A minibinder against an Acinetobacter antitoxin domain

The site on this Acinetobacter antitoxin, a protein containing an Xre/MbcA/ParS toxin-binding domain, posed a problem of mixed chemistry. Its helices presented aliphatic and aromatic side chains among arginines and lysines, so a binder had to cover nonpolar surface without stranding the charges beside it. All structures here were modelled, and the binding outcomes are computational estimates with no measurements behind them.

Target sequence: MDRSVILAKAVLKTGAILGIELDQLARVLGVDYTTILQLTALNPDSKQGEHAIILIRIFRLLYELNGGDMQWIRLYMNSPNHSTGGIPLQQIQQEIGLIKVLESLERISPK

Starting binder, 77 residues: SKAIKEARKNYKKFKKILKKAKKAKGKERKKLFKELKEIRDEYLALFVQAGPSGEDKEEMNKQLKFIEDSLEELKKQ

Structure prediction before any mutation:
């Protein structure tokens, strides 16, 4: 399976699992809405691919922290969070916020 | 499924490169560590795509834990 195709499918599924609308996912990845509608491949080494990898890592960290309870994961994404300084779902739509959410989760994950 | 089979191949690749990284020093170690992180990212993507259940889910969760623990251990050295 092609790495670019794998990443595209994974990030689209991650967005759906997290309750992220397609226009929001486009903003997370830094692509046009029309691009997200037609997304079949995403270069892992591109900026957009780097953002996709970060989103997938955010999902995995949340999954590990709560035993895979999707209701709690969606609540995290939509609730104000003092550690990140905002609402994670809104924060991840900008690069600075995407990194802040990842770093916050990495700090609280078991080492 | 095809994604689960690919994930198993990816995990075998991780273990092979991990053995080399444990013996490496300097530039070679940094190169192998970066490669291991890329393999971890690919495994995560395959996990999400596969959406495993039952025994496959348990196997893949254990493998992800091993991958992350190994990277953390290698980072300390």
């Amino acid at each position: 399976m092609d790495r670019s195709v794998i990443l595209a499918k994974a990030v689209l599924k991650t967005g759906a699992i997290l309750g992220i609308e397609l226009d929001q996912l486009a903003r997370v990845l830094g692509v046009d809405y029309t691009t997200i509608l037609q997304l079949t491949a995403l270069n892992p080494d591109s900026k957009q691919g780097e953002h996709a990898i970060i989103l997938i890592r955010i999902f995995r960290l949340l999954y590990e922290l709560n035993g895979g309870d999707m209701q709690w994961i969606r609540l995290y994404m939509n609730s104000p969070n003092h550690s990140t300084g905002g609402i994670p779902l809104q924060q991840i739509q900008q690069e600075i916020g995407l990194i802040k959410v990842l770093e916050s989760l990495e700090r609280i994950s078991p080492k | 499924s095809k994604a689960i089979k690919e994930a198993r191949k990816n995990y075998k690749k991780f273990k092979k490169i991990l053995k080399k990284a444990k013996k490496a020093k300097g530039k070679e170690r940094k190169k192998l560590f970066k490669e291991l992180k890329e393999i971890r990212d690919e495994y995560l993507a395959l996990f999400v795509q596969a959406g495993p259940s039952g025994e496959d889910k348990e196997e893949m969760n254990k493998q992800l834990k091993f991958i992350e623990d190994s990277l953390e251990e290698l980072k300390k050295q």

The starting design met the target mainly through its second helix, with help from the third. Each variant was made from the best design up to that point, called the baseline, and compared with it. Edited residues always belong to the binder.

The first variant was K2→L/D41→E/A45→V. K2 had grazed target M1, D41 had rested on target I53, and A45 had lightly touched target I6 and A10. It was predicted to bind more weakly and was dropped. The model could not place it reliably, so no new contacts could be read and no single edit could be blamed.

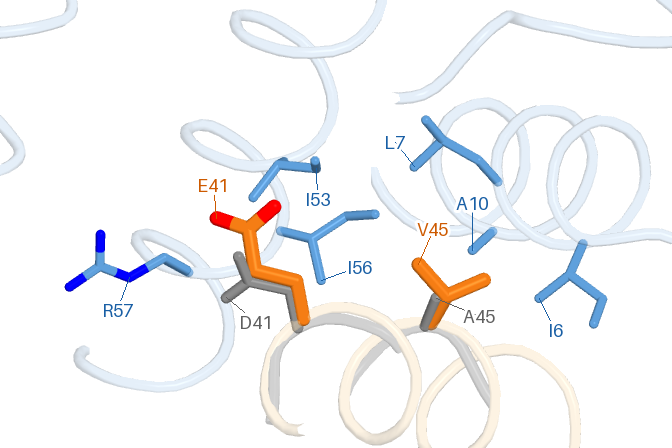
A45→V and D41→E overlaid on the baseline pose near target I6, A10 and I53, with old side chains gray, new ones orange and target residues blue. Only one of the repeated predictions is pictured each time, with dashes for its possible hydrogen bonds; the discussion ignores those that don't recur across predictions.

L44→M/A45→T/N61→K changed both the second and third helices. L44 had leaned on target R60, N61 had hydrogen-bonded to that arginine, and A45 had brushed the nonpolar patch at target I6. Computed binding went down, again without a dependable pose. A lysine beside an arginine or a hydroxyl on a nonpolar patch could each be costly, but their effects were not separated.

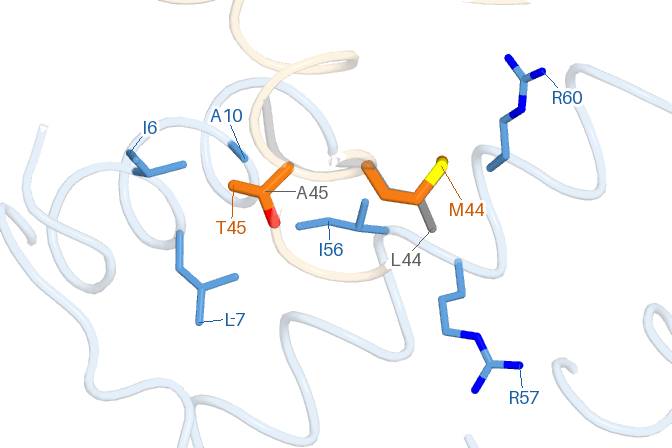
L44→M and A45→T overlaid on the baseline pose, with target I6, A10 and R60.

G51→L added a side chain in the loop after the second helix, where glycine had barely reached target K13. This variant was predicted to bind much more tightly and became the baseline. The leucine lay against target K13, F59 and M70, and binder F47 gained contact with target F59, although binder K57 lost its hydrogen bond to target Y63. Leucine probably covered hydrophobic surface that glycine had left bare.

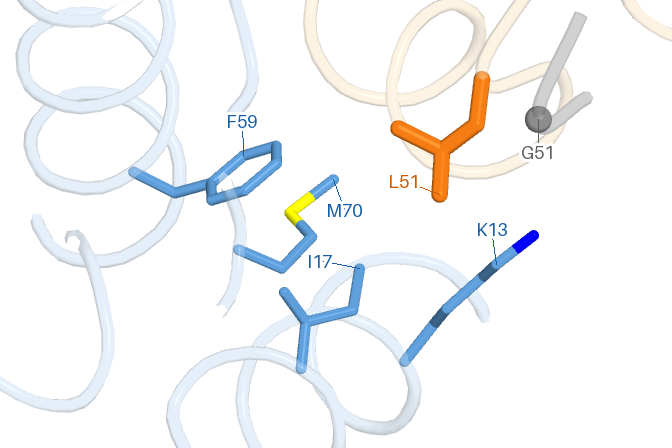
G51→L with target K13, I17, F59 and M70.

L44→Y put an aromatic ring in place of the leucine resting on target R60. Computed binding fell sharply, and leucine stayed. The tyrosine reached target I56 and R57 as well as R60, but binder L46 left target I6 and binder Q49 lost a backbone hydrogen bond with target K13. The ring may have shifted the helix, though the contacts alone did not explain so large a drop.

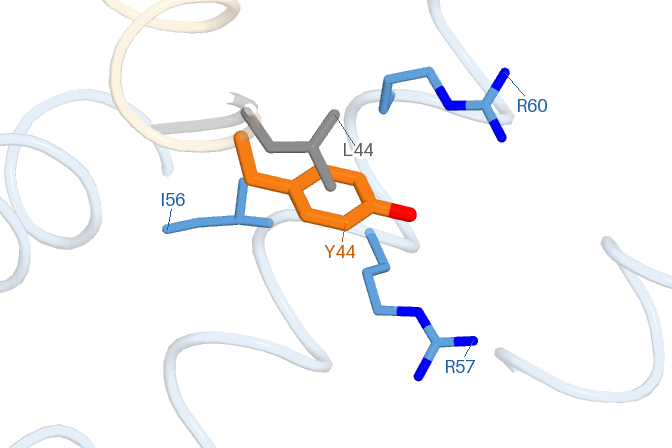
L44→Y with target I56, R57 and R60.

L51→E placed an acid where leucine had touched target K13, F59 and M70. The prediction was for much weaker binding, so L51 was kept. Glutamate formed a salt bridge with K13 but gave up F59 and M70, and binder F47 lost target F59 and R60. An exposed ion pair was apparently a poor trade for buried nonpolar surface.

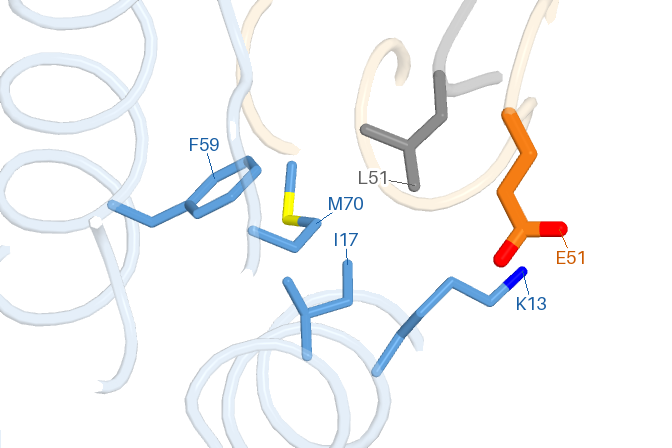
L51→E with target K13, I17, F59 and M70.

F47→Y added a hydroxyl to a second-helix ring that sat against target F59, R60 and Y63. The variant was predicted to bind more weakly and was set aside. Tyrosine kept R60 and Y63 but lost F59, and binder N61 no longer hydrogen-bonded to R60. Despite gains elsewhere, the hydroxyl may have kept the ring from settling into its nonpolar seat.

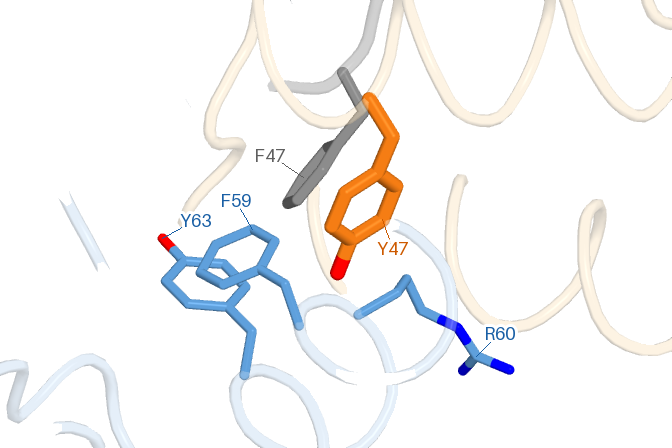
F47→Y with target F59, R60 and Y63.

Next came E42→F/F47→P/V48→A. E42 had skimmed target R3, and F47 had met target F59, R60 and Y63. V48 had touched target A10, K13 and F59, with a backbone hydrogen bond to K13. Computed binding dropped steeply, leaving the baseline in place. No trustworthy pose emerged. Shrinking central hydrophobic residues and putting proline in a helix were both plausible causes, but neither was isolated.

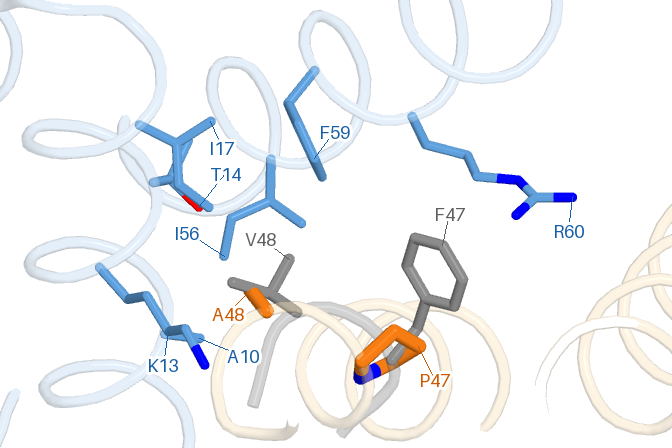
V48→A and F47→P overlaid on the baseline pose, with target A10, K13, F59 and R60.

A45→I enlarged a second-helix residue that had only glanced off target I6, A10 and I56. Computed binding went up, and this became the baseline. Isoleucine nestled against target I6, L7 and A10, while binder L44 extended its contacts to target I56 and R57. The larger side chain probably filled room that alanine had left, outweighing the loss of contacts made by binder L46 and Q49.

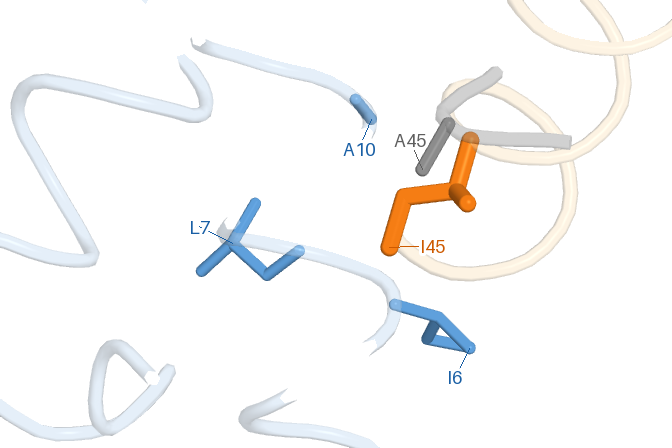
A45→I with target I6, L7 and A10.

In E38→L/I45→V/E68→N, the outgoing E38 had touched target R3 while lying near the like charge of target D45. I45 had covered target I6, L7 and A10, and E68 had formed a salt bridge with target R57. The variant was predicted to bind far more weakly and was discarded. L38 and V45 kept the same packing partners, but N68 made no lasting contact. Binder F47 also lost target F59, and binder V48 lost target A10. Looser packing and the missing salt bridge may both have contributed.

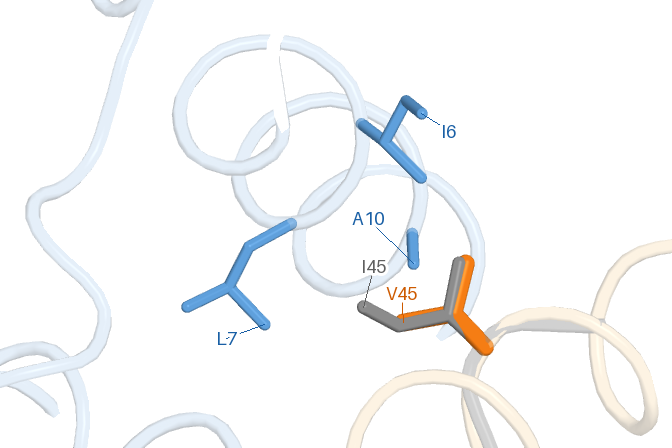
I45→V with target I6, L7 and A10.

P52→K replaced a loop proline whose backbone hydrogen-bonded to target Y63. Computed binding went down by a large margin, and proline stayed. The lysine lost that bond and only grazed target K13. Binder V48 came away from target I56 and F59, and binder L51 from target I17, suggesting that proline's rigidity had held these hydrophobic neighbours in position.

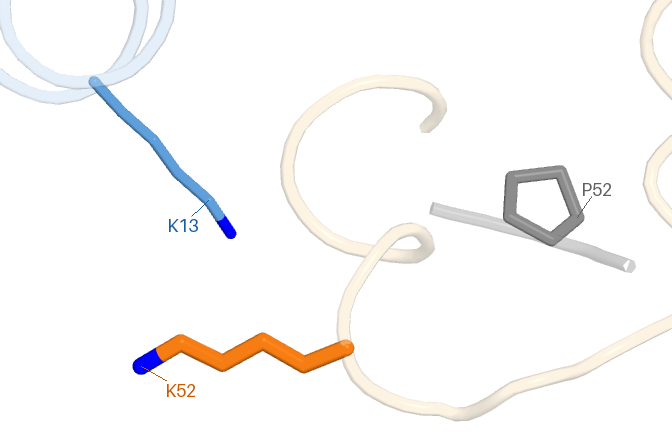
P52→K with target K13, the baseline binder overlaid on the variant's pose.

V48→N/K57→T/K65→V followed. V48 had sat among target A10, K13, I56 and F59. On the third helix, K57 had lain along target Y63, E64 and G67, and K65 against target K111. Much weaker binding was predicted, and none of these edits was kept. The pose was too uncertain to interpret. An amide in valine's largely nonpolar site was a reasonable suspect, though never tested alone.

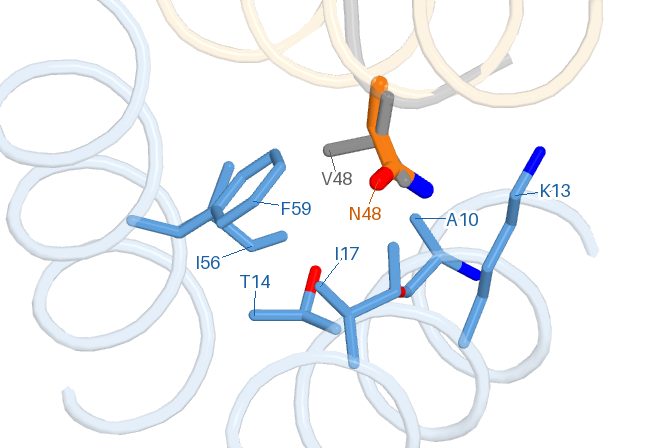
V48→N overlaid on the baseline pose, with target A10, K13, I56 and F59.

N61→S shortened a third-helix residue that hydrogen-bonded to target R60 and touched target E64. Computed binding was essentially unchanged, so asparagine remained. Serine hydrogen-bonded to E64 instead, and one polar contact seemed to stand in for the other.

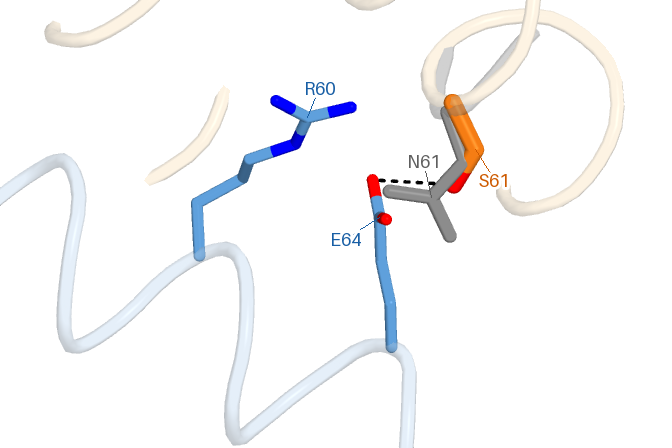
N61→S with target R60 and E64.

E42→F/K57→Q/D69→N altered two acids that had no lasting target contact, along with the lysine that ran past target Y63, E64 and G67. The variant was predicted to bind more tightly, and all three edits entered the baseline. F42 met target I6, Q57 kept Y63 and G67, and N69 brushed target K111. Binder K65 left K111 for a salt bridge with target E64 and a hydrogen bond to the backbone of target P110. Added packing or the rearranged polar contacts could have helped, but the credit could not be assigned to one edit.

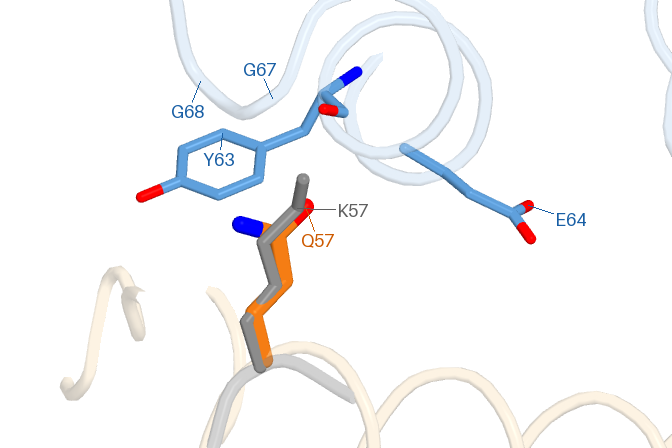
K57→Q with target Y63, E64, G67 and G68.

F42→R exchanged the ring lying on target I6 for a charged side chain. Predicted binding stayed about level, and F42 was retained. Arginine found no steady partner, which suggested that the phenylalanine's contact was worth little by itself.

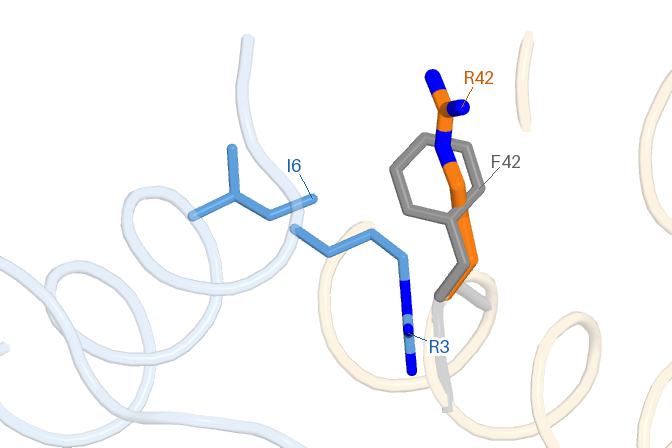
F42→R with target R3 and I6.

N61→S was tried again on this newer baseline, where asparagine still hydrogen-bonded to target R60 and touched target E64. Computed binding hardly moved, and the edit was not adopted. This time serine made a backbone hydrogen bond with R60 and stayed against E64. Either small polar residue appeared adequate.

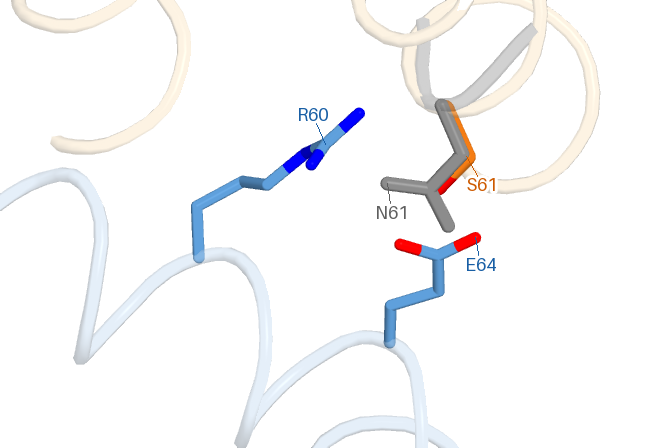
N61→S with target R60 and E64.

P52→M put a flexible, nonpolar side chain in the loop, where proline had both touched target Y63 and hydrogen-bonded to it through the backbone. The variant was predicted to bind more weakly and was not kept. Methionine lay against target K13 instead. New contacts appeared elsewhere, but binder L44 lost target I56 and binder I45 lost target A10. Since both lysine and methionine lowered computed binding, the shared cause was probably the loss of proline's shape.

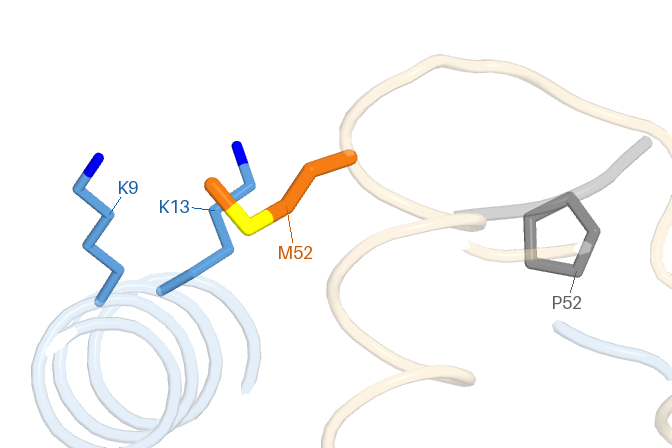
P52→M with target K9 and K13, the baseline binder overlaid on the variant's pose.

N69→A trimmed a third-helix residue that had just reached target K111. Computed binding held roughly steady, and N69 stayed. Alanine made no persistent contact and binder Q57 slipped off target G67, so neither interaction seemed to matter much.

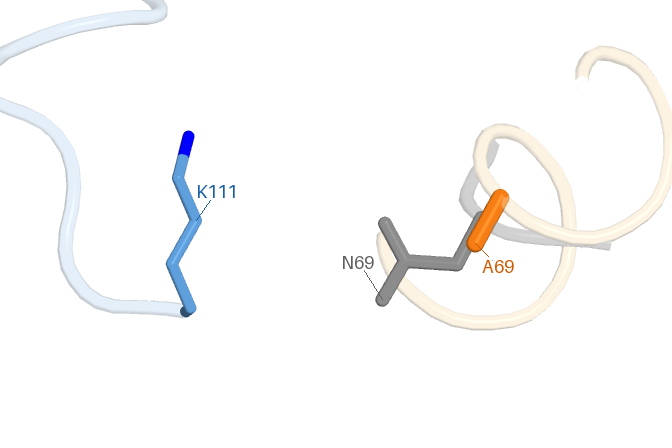
N69→A with target K111.

K34→R swapped one basic residue for another on the second helix, where lysine had marginal contact with target D45. The variant was predicted to bind about as tightly as the baseline, which was left unchanged. Arginine did form a salt bridge with D45, but at this edge of the site the cost of displacing water may have cancelled the gain.

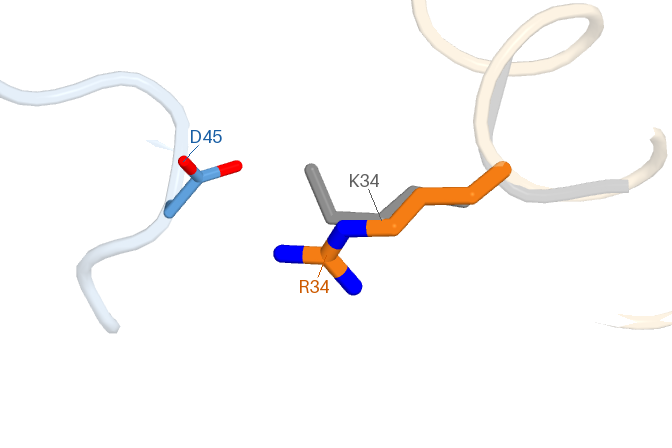
K34→R with target D45.

The best design overall carried E42→F/A45→I/G51→L/K57→Q/D69→N. It was predicted to bind much more tightly than the starting design, with a confidently modelled interface.

Final binder: SKAIKEARKNYKKFKKILKKAKKAKGKERKKLFKELKEIRDFYLILFVQALPSGEDQEEMNKQLKFIENSLEELKKQ

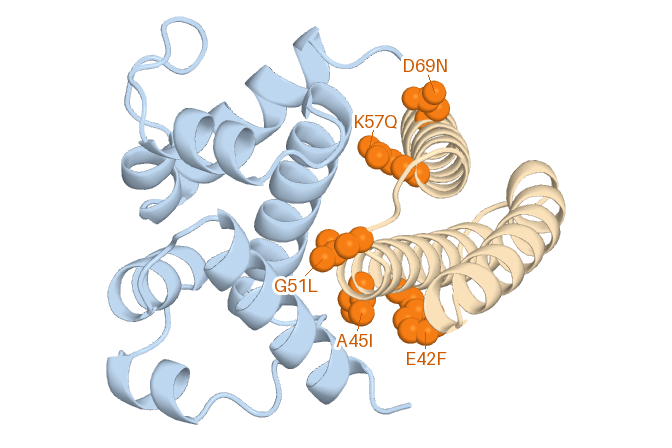
The whole final complex, with the target pale blue, the binder pale orange and side chains that differ from the start as orange spheres.

On this target, the predictions favored a run of well-fitted hydrophobic side chains along the binder's second helix and the following loop. The clearest preferences were leucine at 51, against target I17, F59, Y63 and M70, and isoleucine at 45, on target I6, L7 and A10. Leucine at 44 and phenylalanine at 47 each did better than tyrosine, and proline at 52 appeared to keep the loop seated by target Y63. V48 lay in the middle of this run, though it was only ever changed alongside other residues.

Around that core, the favored design had polar side chains on its third helix: Q57 by target Y63, K65 paired with target E64, and E68 paired with target R57. Their individual worth was not established. Binder positions 34, 42, 61 and 69 tolerated the substitutions tried singly. The predictions argued against leaving 45 or 51 nearly empty, putting an acid at 51, putting tyrosine at 44 or 47, or replacing P52 with a flexible residue. Neither salt bridge introduced by a single edit raised computed binding, whereas covering bare nonpolar surface did.